Engineer: What surface does this minibinder cover on its target, a bacterial bAvd-like domain-containing protein?

Analyst: A mostly helical face, with a hydrophobic middle bordered by charged side chains. Every structure and outcome we discuss is computed, not measured.

Engineer: Here is the target: MALYYELQVFKDVYTLVQKVFLYTQNFPREYKYTLGQDMKRDAIQLVRSIYRANKAKDKVVYLETFLDDFELLKFEMKTKTV

And the starting binder: MSIKKFAALASFIIHLSLAISLAEDMKKNGDDEDKKTKKVVKELLEAAEENAEEAEDLNADEPDDPDAEEVAEYVAAKRRALDKLKEELE

Modelled complex:
């Protein structure tokens, strides 16, 4: 029941990470190793937060971290650098 | 589709799916009194709704996107699930 949606979440987050990596490959060199590195780090952190929430009995702290990290990634992705 | 529209759609779906999953876990554990967990479910739904609105707005601004109709139908369908869960948490 809940497992089905958890599996879908992992698939969707993984797809998001792939998109971030592809998108940042085309950054101008000036931003590739600054904003681009931050975006890739922040996207991977979403995966880690979901893995930790999935394993934890008390999921709240990991999901609050996920909420904060996703907002940061969204802000970075909305920044027009190229 | 633009990266901004993709980001909003991804955020919408991921936050909604997490909220549904967590709400189902609350029911399965037989204890609805965990106020911290309920608060997180509400936060996830709020994020989902904000991103659904953003996706709809961006989709309307990108009429030349060949996926525009599919995106609109997808968001509309998933909003029903979002609204239903919001009402259940009232």

The first step is K36L.

Analyst: It ranks far lower. Lys36, on binder helix 2, only grazes target Val60, yet with leucine no reliable pose emerges. That faint contact doesn't explain the loss.

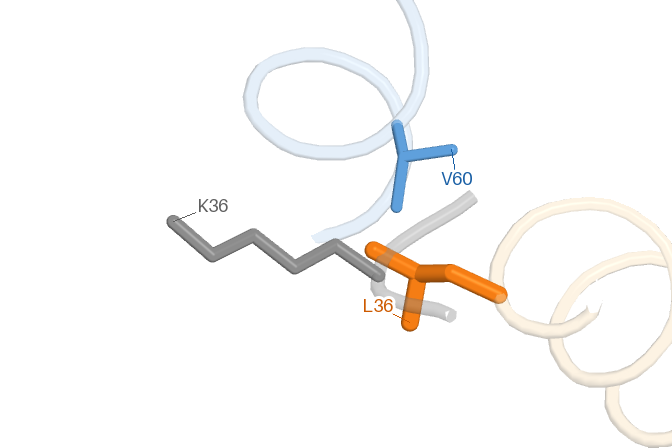
K36L near target Val60, with the old side chain gray, the new one orange and target residues blue. Here and below, any dashes link polar atoms that lie close in one sampled model; the discussion ignores those that don't recur across predictions.

Engineer: What about A8V+H15M+L22S, all on helix 1?

Analyst: That scores below the incumbent, still our starting design. Val8 brushes target Lys74 and Lys78, position 15 trades target Phe66 for Leu67 while keeping Phe70, and Ser22 nearly loses leucine's contact with target Leu63. Thinner hydrophobic packing may be responsible, but no mutation is isolated.

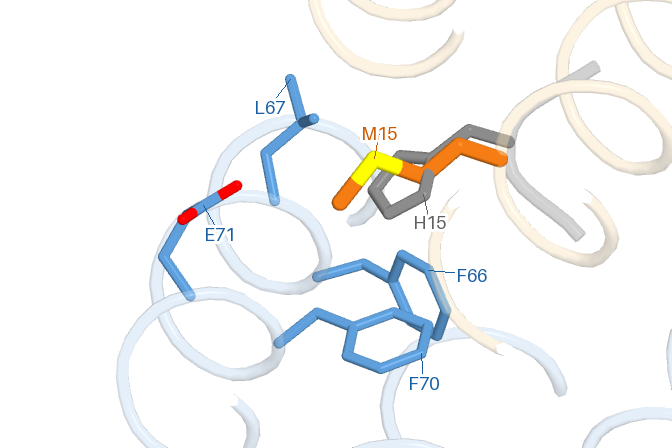
H15M with target Phe66, Leu67, Phe70 and Glu71.

Engineer: And S17M?

Analyst: Far lower in rank. Ser17, on helix 1, lightly touches target Tyr5 and Val9. The methionine variant has no dependable pose, so the cause is unclear.

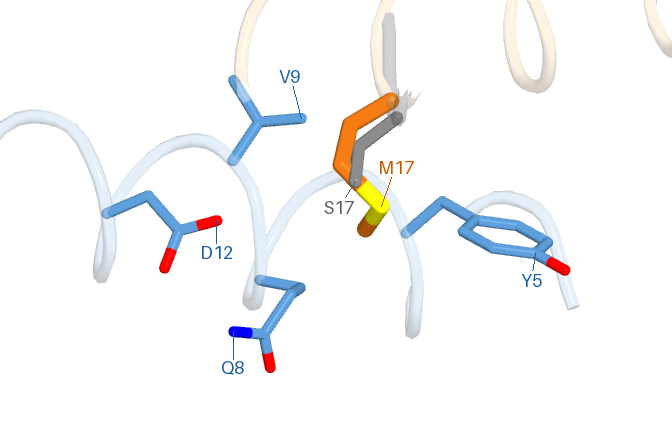
S17M with target Tyr5, Gln8, Val9 and Asp12.

Engineer: How does A10V fare?

Analyst: It falls far below the incumbent. Ala10, on helix 1, skims target Leu16 and Phe70, and valine leaves the docking uncertain. Perhaps a branched side chain lacks room here.

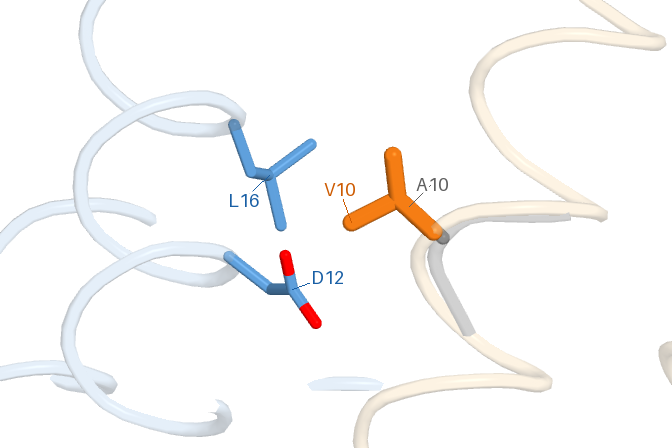
A10V laid onto the earlier design's pose, with target Asp12 and Leu16.

Engineer: Next is S11L+L18V+L22V.

Analyst: This also ranks far lower, without a convincing pose. In the incumbent, Ser11 meets target Phe70, Leu18 nestles among target Val9, Ile50, Leu63 and Phe66, and Leu22 rests on Leu63. Valines might fall short or leucine might crowd; we can't separate them.

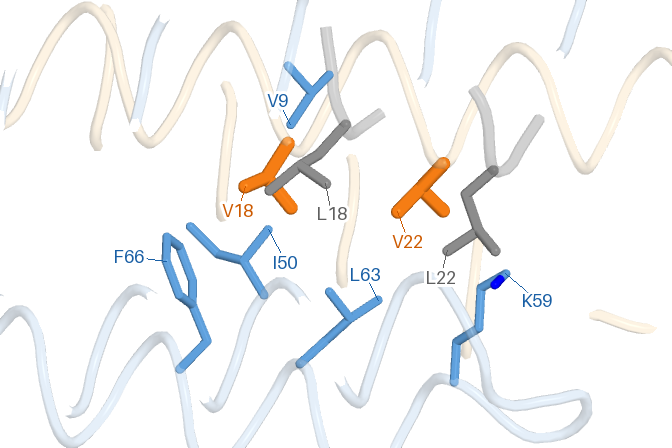
L18V and L22V with target Val9, Ile50, Lys59, Leu63 and Phe66.

Engineer: And H15F+E43H+E54Y?

Analyst: It scores far below, and its placement is unreliable. It replaces His15, which lies against target Phe66 and Phe70, and Glu43, which sits near the like-charged target Glu64. It also removes Glu54's salt bridges to target Lys74 and Lys78, one possible cost.

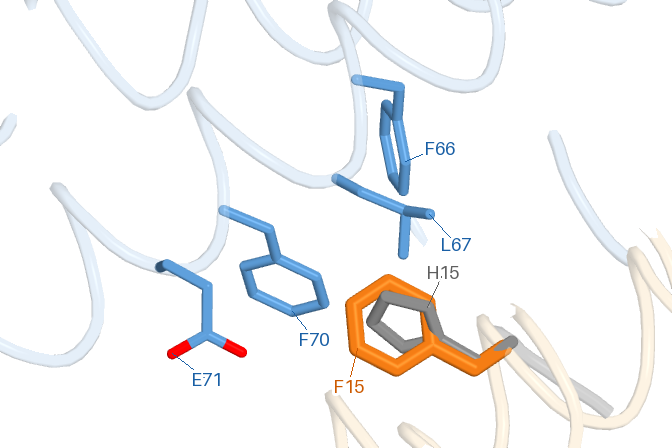
H15F with target Phe66, Leu67, Phe70 and Glu71.

Engineer: What does S17H do?

Analyst: It ranks higher and becomes the incumbent. Where serine made only glancing contact, His17 leans on target Tyr5 and hydrogen-bonds to target Asp12. Binder Phe6 also gains target Met77, and binder Ser21 gains Tyr5. Given methionine's result, a polar ring probably matters more than bulk alone.

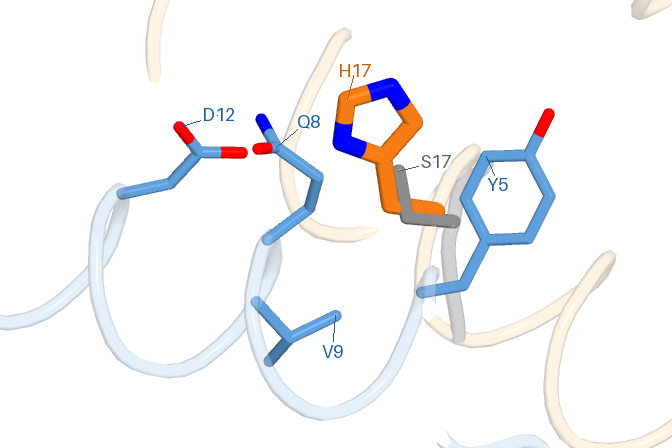
S17H with target Tyr5, Gln8, Val9 and Asp12.

Engineer: With His17 kept, how about L22E?

Analyst: Far below the incumbent. Leu22 now just brushes target Lys59 and Leu63, and glutamate yields no trustworthy pose. A charge beside Leu63 may be costly despite the nearby lysine.

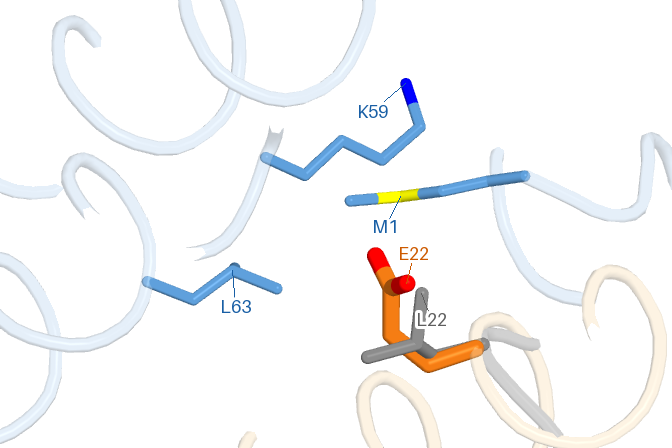
L22E laid onto the earlier design's pose, with target Met1, Lys59 and Leu63.

Engineer: Then I3A+I14K+S21I?

Analyst: The set ranks far lower, with no settled pose. Binder Ile3 normally covers target Tyr23 and Met77, while Ser21 hydrogen-bonds to target Ala2's backbone. Ile14 sits among target Asp12, Val13, Leu16, Phe66 and Phe70. Burying lysine in that largely oily patch is a plausible culprit, though unproven.

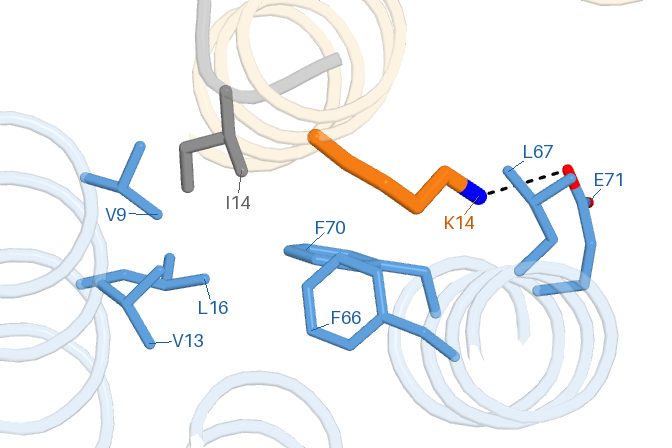
I14K with target Val9, Val13, Leu16, Phe66, Leu67, Phe70 and Glu71.

Engineer: What about S21A alone?

Analyst: It scores about level, so the incumbent stays. Alanine keeps target Tyr5 but gives up target Met1 and the hydrogen bond to Ala2, suggesting both are dispensable.

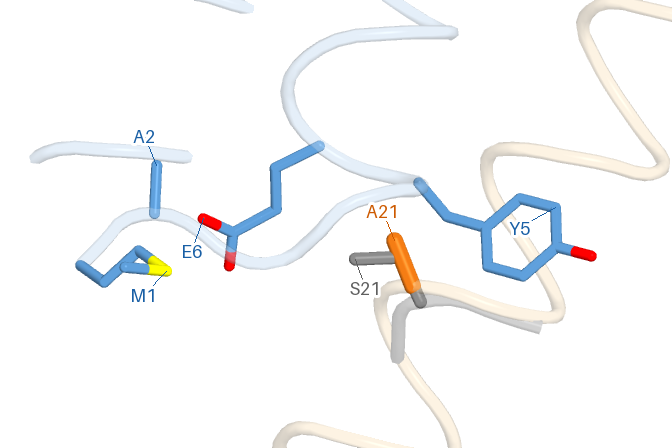
S21A with target Met1, Ala2, Tyr5 and Glu6.

Engineer: And I14L?

Analyst: Essentially a tie, and Ile14 remains. Leucine holds target Asp12, Val13 and Phe70, exchanging Leu16 and Phe66 for Val9. Either hydrophobic shape seems to fit.

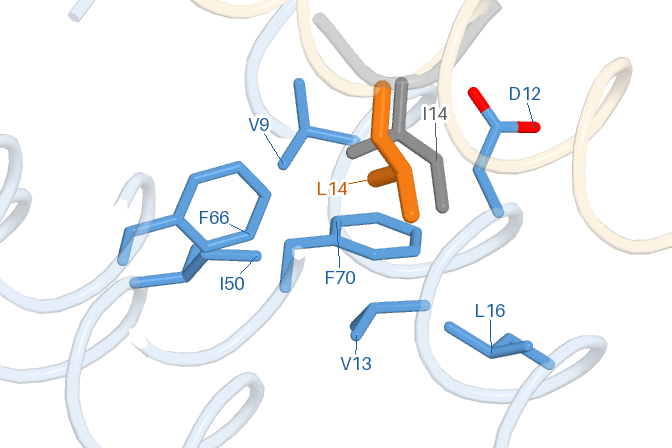
I14L with target Val9, Asp12, Val13, Leu16, Ile50, Phe66 and Phe70.

Engineer: The next step is S11T+E24Q+D25E.

Analyst: That ranks lower. Thr11 keeps target Phe70 but loses Lys74, while Gln24 preserves the contacts with target Ala2 and Tyr5. Glu25 retains aspartate's hydrogen bond to the target backbone at Met1, but not at Ala2. Binder His15 also leaves target Phe66. These small losses may add up.

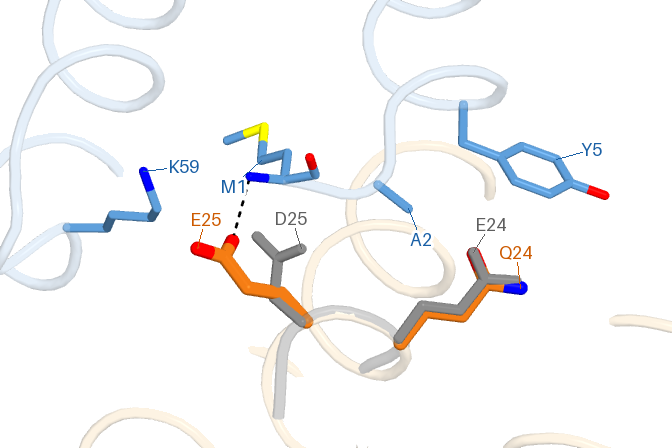
D25E and E24Q with target Met1, Ala2, Tyr5 and Lys59.

Engineer: How about I3V+A10I+L18A?

Analyst: It lands far below the incumbent and cannot be placed reliably. It shortens binder Ile3, over target Tyr23 and Met77, and cuts back the well-packed Leu18. Position 10 again receives a branched side chain, echoing A10V, though any of these could contribute.

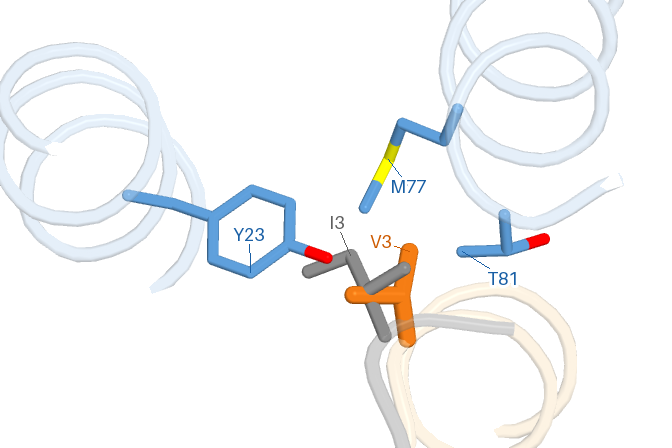
I3V with target Tyr23, Met77 and Thr81.

Engineer: And S21Y+L22I+E43L?

Analyst: This scores above the incumbent and replaces it. Tyr21 gives up serine's contacts with target Met1 and Ala2, spreads over target Leu3, Tyr5 and Glu6, and hydrogen-bonds to target Asn54. Ile22 sits more firmly on target Leu63. On helix 2, Leu43 removes a like-charge pairing with target Glu64 and meets target Leu67. Binder Glu24 and Asp25 lose contacts at the target's N-terminus, but broader packing and less repulsion plausibly outweigh that. The credit belongs to the set.

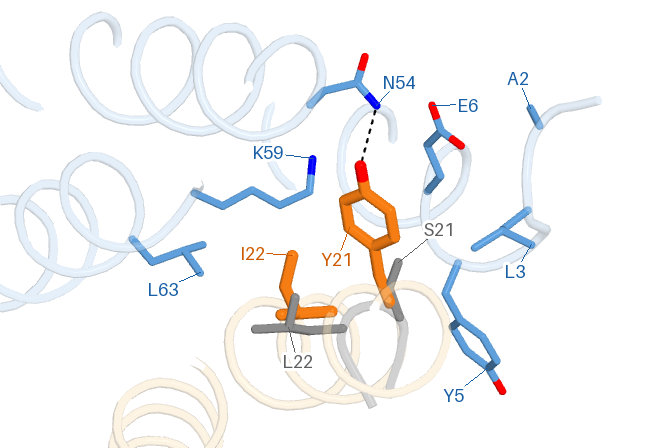
S21Y and L22I with target Ala2, Leu3, Tyr5, Glu6, Asn54, Lys59 and Leu63.

Engineer: On that background, what does L18Q do?

Analyst: The rank hardly moves, and we keep leucine. Glutamine touches the same target Val9, Leu63 and Phe66, so reach may matter more than strict hydrophobicity. Among other shifts, binder Asp25 gains a salt bridge to target Lys59, while Tyr21 loses its hydrogen bond to Asn54.

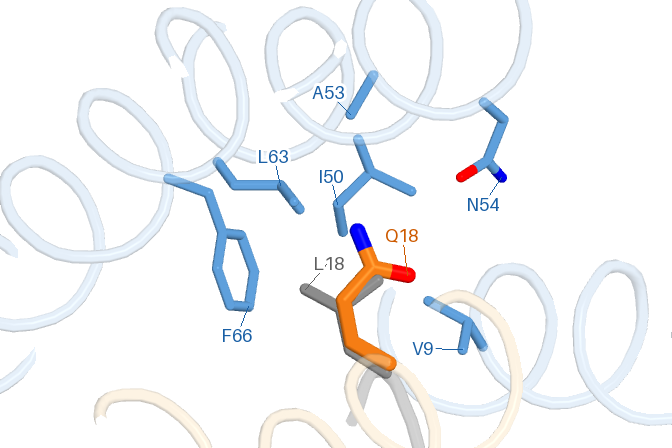
L18Q with target Val9, Ile50, Ala53, Asn54, Leu63 and Phe66.

Engineer: And L18M+D25Y+L43Y?

Analyst: It ranks far lower. Met18 keeps leucine's partners, Tyr43 still meets target Leu67, and Tyr25 presses on target Leu3 and Lys59, which aspartate only grazed. The contacts don't account for the drop.

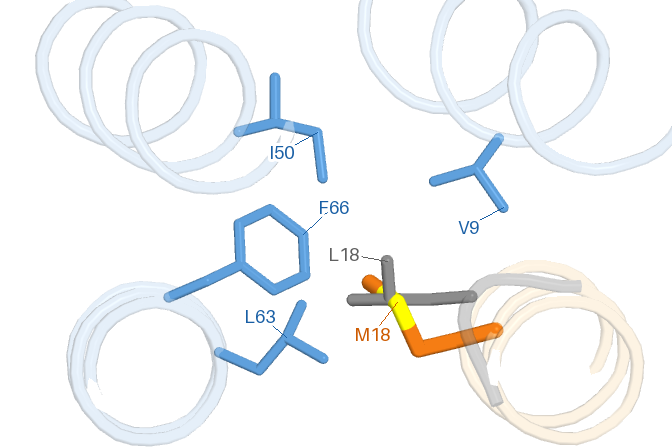
L18M with target Val9, Ile50, Leu63 and Phe66.

Engineer: Which design comes out best overall?

Analyst: The one carrying S17H+S21Y+L22I+E43L. It ranks far higher than the start, with a confidently predicted interface: MSIKKFAALASFIIHLHLAIYIAEDMKKNGDDEDKKTKKVVKLLLEAAEENAEEAEDLNADEPDDPDAEEVAEYVAAKRRALDKLKEELE

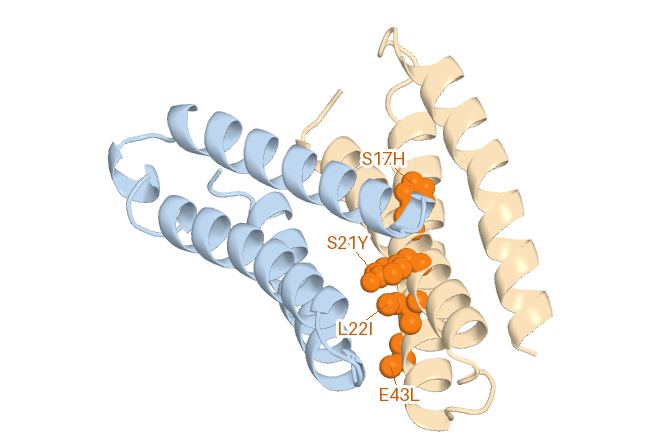
The final complex, with the target pale blue, the binder pale orange and side chains that differ from the start as orange spheres.

Engineer: So what does this target want from a binder?

Analyst: The predictions favor hydrophobic packing along helix 1: Ile3 and Phe6 by target Met77, isoleucine or leucine at 14 against target Val13 and Phe70, and Ile22 on target Leu63. Position 18 takes leucine or glutamine, with His15 alongside on the target's phenylalanines. Around target Tyr5 they favor rings that also hydrogen-bond: His17 to target Asp12 and, as part of a set, Tyr21 to target Asn54.

On helix 2, the best design sets Val40, Leu43 and Leu44 against target Val60, Leu63 and Leu67, while Asn51 and Glu54 engage target Lys74 and Lys78. Keep binder Ala10 small, and avoid methionine at 17, glutamate at 22 and leucine at 36. Lysine at 14 and short side chains at 18 look risky too, though that evidence comes only from combined mutations.